Q: The target is a DUF7079 family protein from Aeromonas, with this sequence: MADQVTTKDLYEALSDIFIDNEVDYAHIASIARHFPLVHVEWVLFEWVAPICCTNGCSPVPPVWSGFQSELLWHDIQALLAKQKNAGLVMRFLFHLRGRCLRRVYADEWRTLSALLALE

The starting binder is this antibody Fv: VH: QVQLVESGGGLIQPGGSLRLSCAASGFTISSYFMSWVRQAPGKGLEWVSVIYNGGLTYYADSVKGRFTISRDNSKNTLYLQMNSLRAEDTAVYYCARGIKRSTGLLYWGQGTLVTVSS VL: QSALTQPPSASGSPGQSVTISCTGTSSDIIPLGNVSWYQQHPGKAPKLMIYEVSKRSSGVPDRFSGSKSGNTASLTVSGLQAEDEADYYCSSYDPFDETTVFGGGTKLTVL

Predicted complex (target, then binder):
Amino acid sequence: MADQVTTKDLYEALSDIFIDNEVDYAHIASIARHFPLVHVEWVLFEWVAPICCTNGCSPVPPVWSGFQSELLWHDIQALLAKQKNAGLVMRFLFHLRGRCLRRVYADEWRTLSALLALE
Amino acid sequence: QVQLVESGGGLIQPGGSLRLSCAASGFTISSYFMSWVRQAPGKGLEWVSVIYNGGLTYYADSVKGRFTISRDNSKNTLYLQMNSLRAEDTAVYYCARGIKRSTGLLYWGQGTLVTVSS
Amino acid sequence: QSALTQPPSASGSPGQSVTISCTGTSSDIIPLGNVSWYQQHPGKAPKLMIYEVSKRSSGVPDRFSGSKSGNTASLTVSGLQAEDEADYYCSSYDPFDETTVFGGGTKLTVL
Repeated sequence: MADQVTTKDLYEALSDIFIDNEVDYAHIASIARHFPLVHVEWVLFEWVAPICCTNGCSPVPPVWSGFQSELLWHDIQALLAKQKNAGLVMRFLFHLRGRCLRRVYADEWRTLSALLALE
Repeated sequence: QVQLVESGGGLIQPGGSLRLSCAASGFTISSYFMSWVRQAPGKGLEWVSVIYNGGLTYYADSVKGRFTISRDNSKNTLYLQMNSLRAEDTAVYYCARGIKRSTGLLYWGQGTLVTVSS
Repeated sequence: QSALTQPPSASGSPGQSVTISCTGTSSDIIPLGNVSWYQQHPGKAPKLMIYEVSKRSSGVPDRFSGSKSGNTASLTVSGLQAEDEADYYCSSYDPFDETTVFGGGTKLTVL
């Protein structure tokens, strides 16, 4: 059990949803349970999924978890900065994409949410 | 039964330091989000800081760099170290425990008054 | 979201209903997040009434209800009673800053 769970740990854990292999939802939940549920949902669909989406949105290659974690962290920081500085039109487009991704990955979210409810 | 008891408030001069304590009973402090919320006399509530059960901490801009939230799990106690105190830090400081995985603050202490005055 | 706006006061007669609004800034296209409502009587600590927009905290009467539409959350107190006279605060979570913000508060007067 990690005594100190970081935001970077959350990003990496959620990115595992988008790998080609079988997803270890129990591990993802073990990290995600340390954050508010609304924050986990937001990070997944507004930050991680846009970068890691396998449906042609973002090809995330199979890499060492440490190396992939650093690239993911930097890409999310860049996206977050872009979102913070975005005008109203761009904020609307980001939100629309987030709604689309919630529909596309609804089953994955349902699976993770069920585990988070178990405590 | 859940109980939160704040202590450590008092009168202090600007520029001084003070450490608030919040003794928790009826639950394990590291399993919940723990927050400090303050209220200046006659004013509204102002969120100050949170420590998540995973150990991450966040601060309001008005206190960032001056205040440090921490906990001692062996004593089941939450702390707020307040440095470089200013007159505008004068307030009743509440310790509060969140609902599990939610941002709602369900249990509150009775507060401890900090007065920063020359 | 950098601020939550509440009316400074609201009033109603016993038995009536009153609604207190809580609005995020107009520059924010991101929907208002999970909203909580707190009741505070003079000299007392706040009491959580509503969390996650519409869920009542344990022991809170069902005449307190919460809702959200767009960027505005609302607390409705029906069947007003004298003990409902208090200050009411909304709060919301900001995912960009990972911080919580409170509204300025609404003083509810029962006439």

Where do they meet?

A: VH lies against target His34, Phe35 and Pro36 and reaches both ends of the target chain. VL covers target Val38, His39, Trp42 and Trp47, extending to Leu80, Gln83, Lys84 and Arg91. Numbering is sequential along each chain, and residues without VH or VL are the target's. All structures and binding outcomes here are computed, not measured.

Q: Does VH G54K/L56Y, in CDR-H2, weaken or strengthen the grip?

A: It greatly weakens the predicted grip. VH Gly54 makes a backbone-to-backbone hydrogen bond with Val5, and VH Leu56 rests against Val5, Thr6 and Phe35. The variant has no reliable placement, and the two effects cannot be separated.

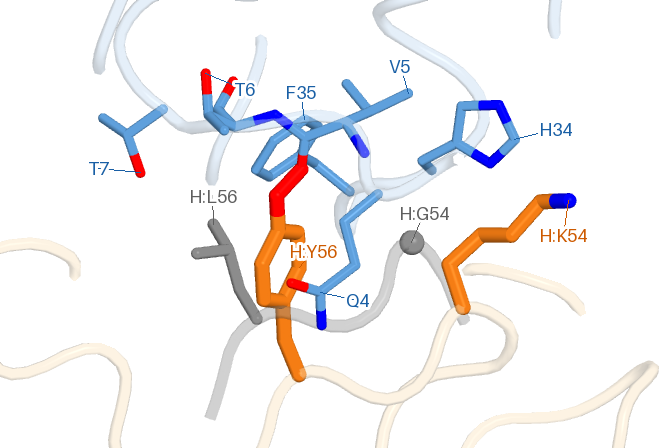
VH G54K/L56Y near target Val5, Thr6 and Phe35, with old side chains gray, new ones orange and target residues blue. Throughout, dashed lines are the polar contacts of just the one model drawn; a bond that most other predictions lack is treated as absent in the text.

Q: Does VH G54N alone strengthen binding?

A: No, predicted binding gets much weaker, with no dependable pose. The bond to Val5 may need glycine's small size or its backbone freedom.

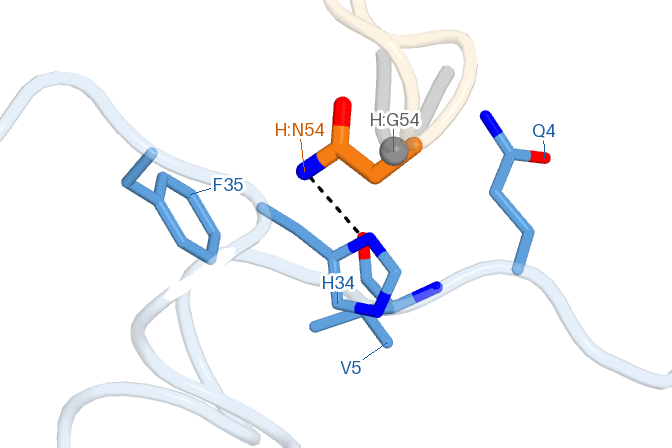
VH G54N beside target Gln4, Val5, His34 and Phe35.

Q: Does VH F33W, in CDR-H1, make a better binder?

A: No, a far worse one by prediction. VH Phe33 nestles against His34, Phe35 and Pro36. Tryptophan's larger ring may not fit there, though the modelled complex is too uncertain to show this.

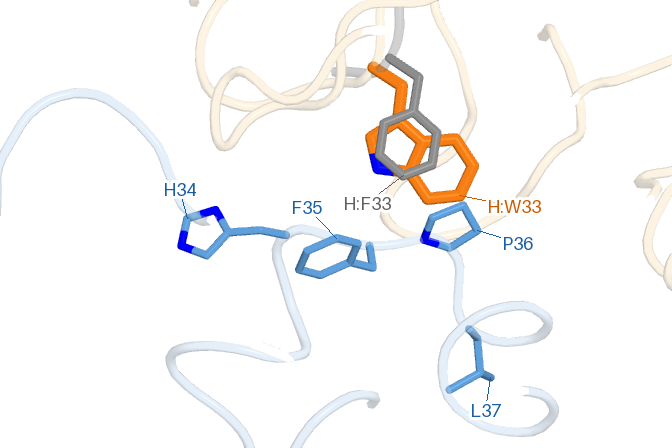
VH F33W with target His34, Phe35, Pro36 and Leu37.

Q: What does VH F33Y do to the strength of the complex?

A: It sharply weakens the modelled complex, again leaving no trustworthy pose. Tyrosine adds only a hydroxyl, so the spot seems sensitive to extra length or polarity.

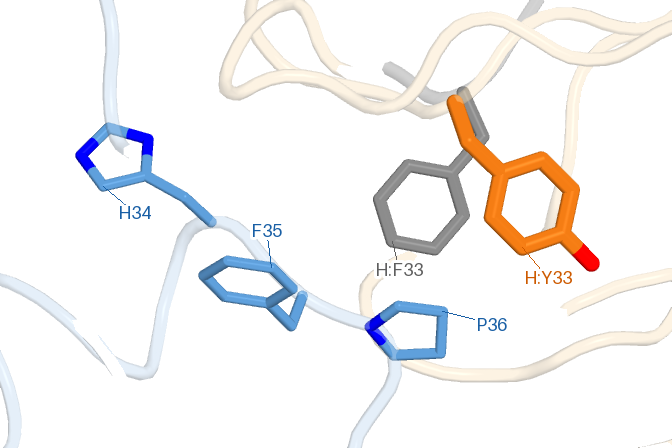
VH F33Y with target His34, Phe35 and Pro36.

Q: How does VH G54I with VL P95S affect the grip?

A: The expected grip is much weaker. VL Pro95, in CDR-L3, normally leans on Trp42, and the variant's contacts are unresolved. The result fits a need for glycine at VH 54, but serine's share is unknown.

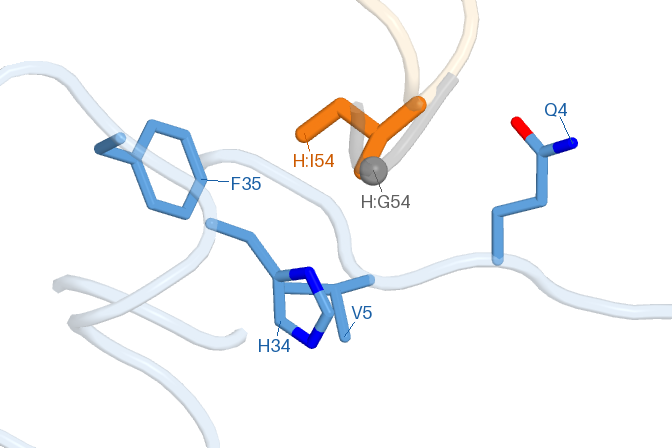
VH G54I near target Gln4, Val5, His34 and Phe35.

Q: Does VL F96Y, in CDR-L3, strengthen binding?

A: Yes, predicted binding strengthens, and this becomes the working design. The ring keeps its contacts with Trp47, Leu80, Gln83 and Lys84, while gaining Trp42 and a hydrogen bond to Gln83. Tyrosine seems to suit a greasy patch with a polar rim, even though the VL Ser27 backbone loses its bond to Arg91.

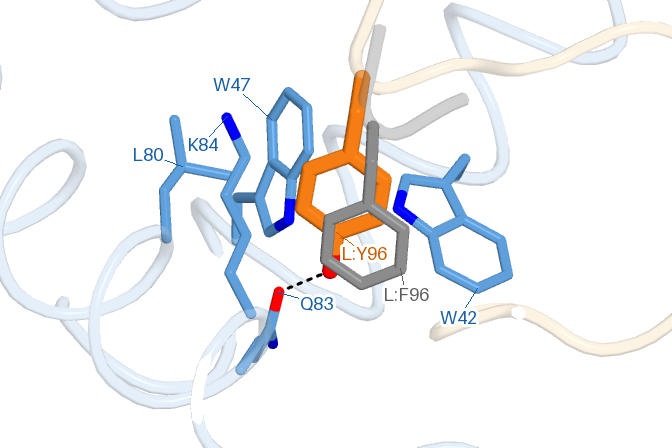
VL F96Y among target Trp42, Trp47, Leu80, Gln83 and Lys84.

Q: Is VL I29T, in CDR-L1, an improvement?

A: No, it is predicted to be no different, so isoleucine stays. VL Ile29 only grazes Gln83, Lys84 and Arg91, and threonine makes no lasting contact. VH Arg101 also stops packing against Leu116. These contacts apparently contribute little.

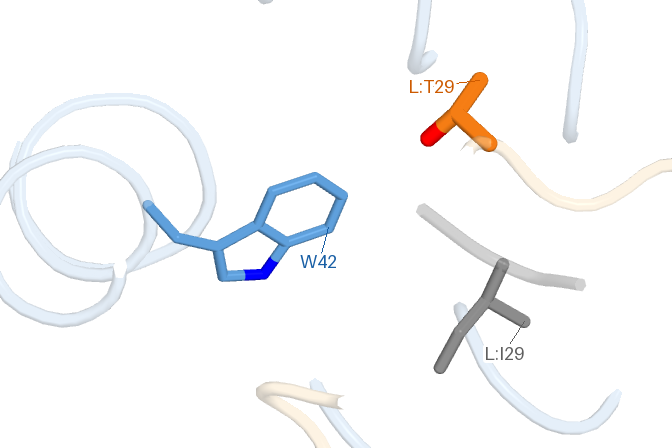
VL I29T and target Trp42, with the old binder laid onto the new pose.

Q: What does VH K100R, in CDR-H3, do to the complex?

A: Nothing notable in computed strength, and lysine is kept. Both residues hydrogen-bond to the Glu119 backbone, though only lysine also packs against that residue. Either long, positive side chain seems adequate.

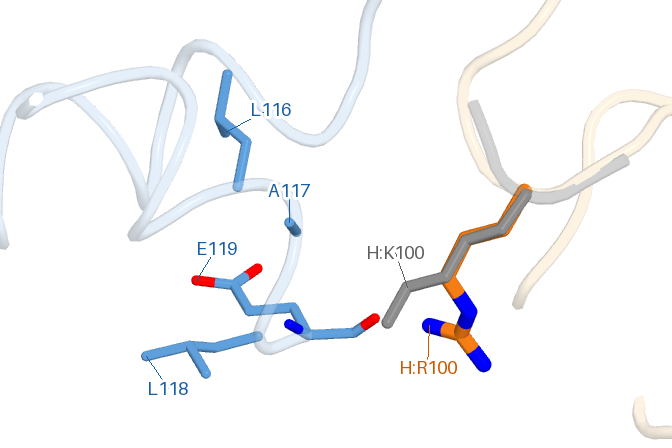
VH K100R near target Leu116 through Glu119.

Q: Does VL E98W, in CDR-L3, loosen or tighten the grip?

A: It loosens the predicted grip greatly. Like glutamate, tryptophan touches and hydrogen-bonds to His39, and it adds Thr7 and Phe35. VL Ile30 gains Arg91, while VH Leu56 loses Val5. The bulky ring may displace its neighbors, but the contacts do not explain so large a drop.

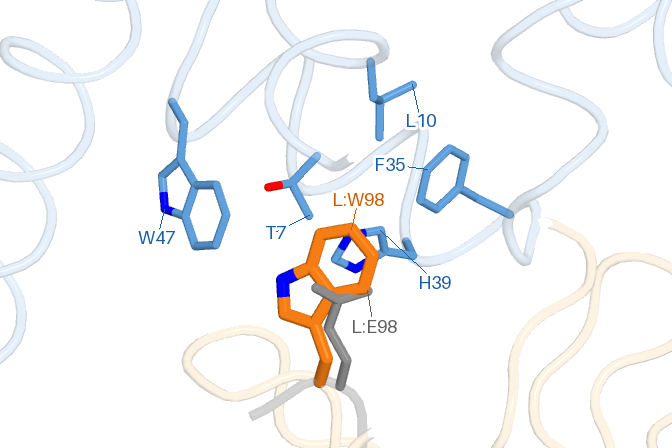
VL E98W with target Thr7, Phe35 and His39.

Q: Does VH F33D strengthen binding?

A: No, modelled binding gets weaker. Aspartate merely brushes Pro36, where phenylalanine covers His34, Phe35 and Pro36. A short, charged group probably cannot replace that nonpolar surface.

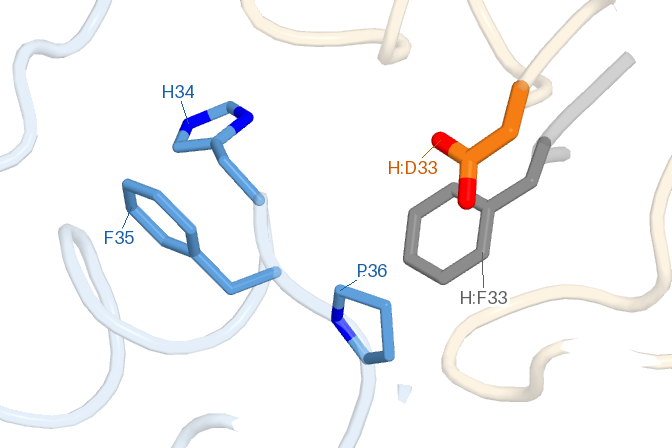
VH F33D beside target His34, Phe35 and Pro36.

Q: Does VL G33L, in CDR-L1, make a better binder?

A: Yes, a far better one in the predictions, and it joins VL F96Y in the working design. Glycine has no consistent contact, whereas leucine settles against Val38 and Trp42, probably burying hydrophobic surface that was left open. VH Arg101 also gains a salt bridge with Glu119.

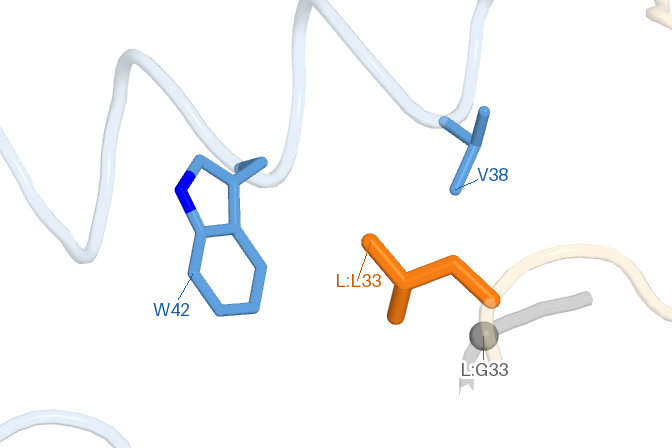
VL G33L beside target Val38 and Trp42.

Q: What does VL N34A/E98Q do to the strength of the complex?

A: It strengthens the predicted complex, and both substitutions carry forward. In CDR-L1, alanine keeps asparagine's contact with Val38 while removing a polar group from beside it. Glutamine keeps glutamate's packing and hydrogen bond at His39, drops the charge and adds a bond to Thr7. Either substitution, or both, could be responsible.

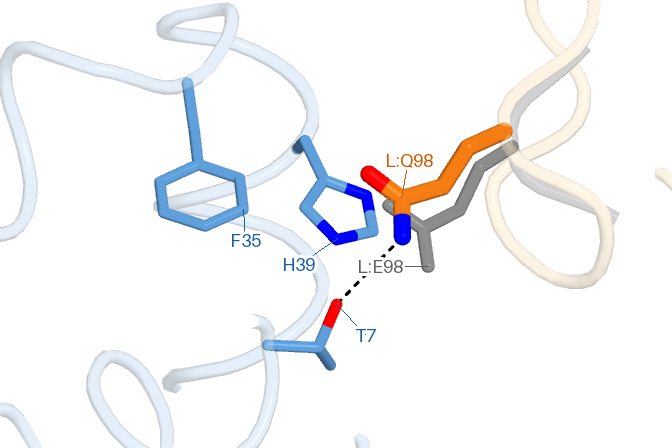
VL E98Q with target Thr7, Phe35 and His39.

Q: Does VH R101T, in CDR-H3, change the grip?

A: The computed grip is essentially unchanged, so arginine remains. Threonine preserves the backbone-to-backbone bond with Leu37, but loses the bonds to the Leu116 and Glu119 backbones and the packing on Glu119. VH Asn53 gains a bond to the Arg33 backbone, and VL Gln98 loses its bond to Thr7. Arginine's long reach looks dispensable, or its loss is offset.

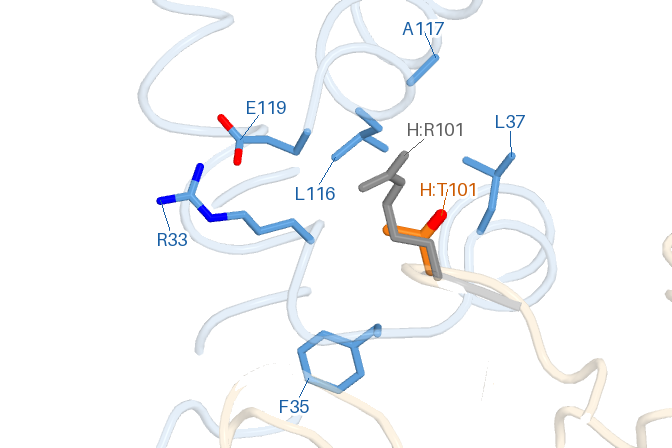
VH R101T with target Arg33, Leu37, Leu116 and Glu119.

Q: Does VH Y58L, in CDR-H2, strengthen binding?

A: No, expected binding stays about the same, and tyrosine is retained. Leucine gives up the hydrogen bond to Thr7 and finds no stable contact, while VH Leu56 slips off Gln4, Val5 and Thr6. These edge contacts seem to matter little.

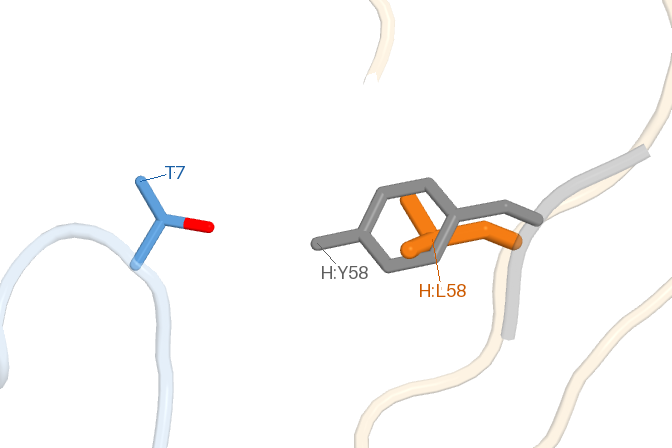
VH Y58L near target Thr7.

Q: Does VH F33Y with VL Y96P make a better binder?

A: No, a much worse one by prediction. VH Tyr33 keeps Phe35 and Pro36 and bonds to the Phe35 backbone, but loses His34. VL Pro96 keeps only Trp47 and Leu80, giving up Trp42, Gln83 and Lys84. VL Ile29 trades Lys84 for target Phe94, and VL Ile30 gains Trp42. VH F33Y is already damaging alone in the starting design, so proline's own cost is uncertain.

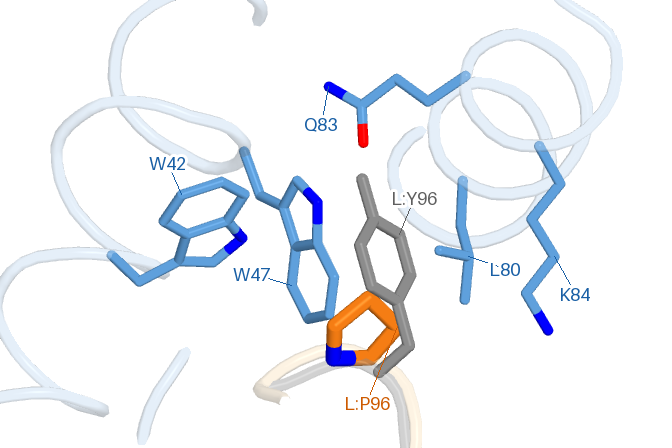
VL Y96P among target Trp42, Trp47, Leu80, Gln83 and Lys84.

Q: Which design is best overall?

A: The one carrying VL G33L/N34A/F96Y/E98Q, with VH unchanged. It has a confidently modelled interface and is predicted to bind far better than the start: VH: QVQLVESGGGLIQPGGSLRLSCAASGFTISSYFMSWVRQAPGKGLEWVSVIYNGGLTYYADSVKGRFTISRDNSKNTLYLQMNSLRAEDTAVYYCARGIKRSTGLLYWGQGTLVTVSS VL: QSALTQPPSASGSPGQSVTISCTGTSSDIIPLLAVSWYQQHPGKAPKLMIYEVSKRSSGVPDRFSGSKSGNTASLTVSGLQAEDEADYYCSSYDPYDQTTVFGGGTKLTVL

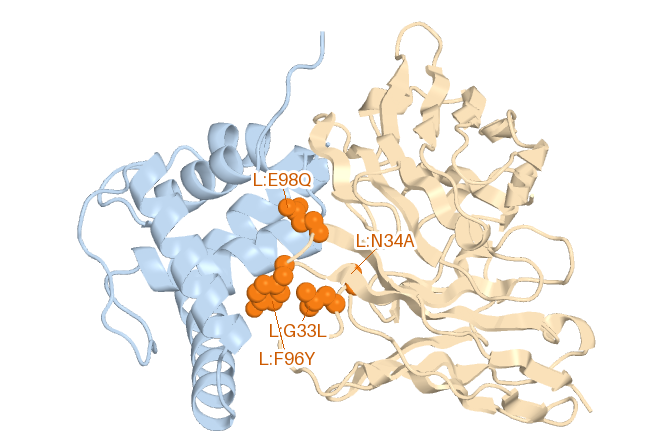
The whole final complex, target pale blue and binder pale orange, with side chains that differ from the start as orange spheres.

Q: What does this target want from a binder?

A: The predictions favor nonpolar cover for its hydrophobic surface, with hydrogen bonds at the rim. That means leucine at VL 33 against Val38 and Trp42, and tyrosine at VL 96 spanning Trp42, Trp47 and Leu80 while bonding to Gln83. They also favor, as a pair, small VL Ala34 by Val38 and neutral, polar VL Gln98 by His39.

On VH, they favor keeping phenylalanine at 33 against His34, Phe35 and Pro36, and glycine at 54. VL 29 and VH 58, 100 and 101 each tolerate the one alternative tried.

They argue against tryptophan, tyrosine or aspartate at VH 33, a side chain at VH 54, and tryptophan at VL 98, where touching more of the target comes with much weaker predicted binding.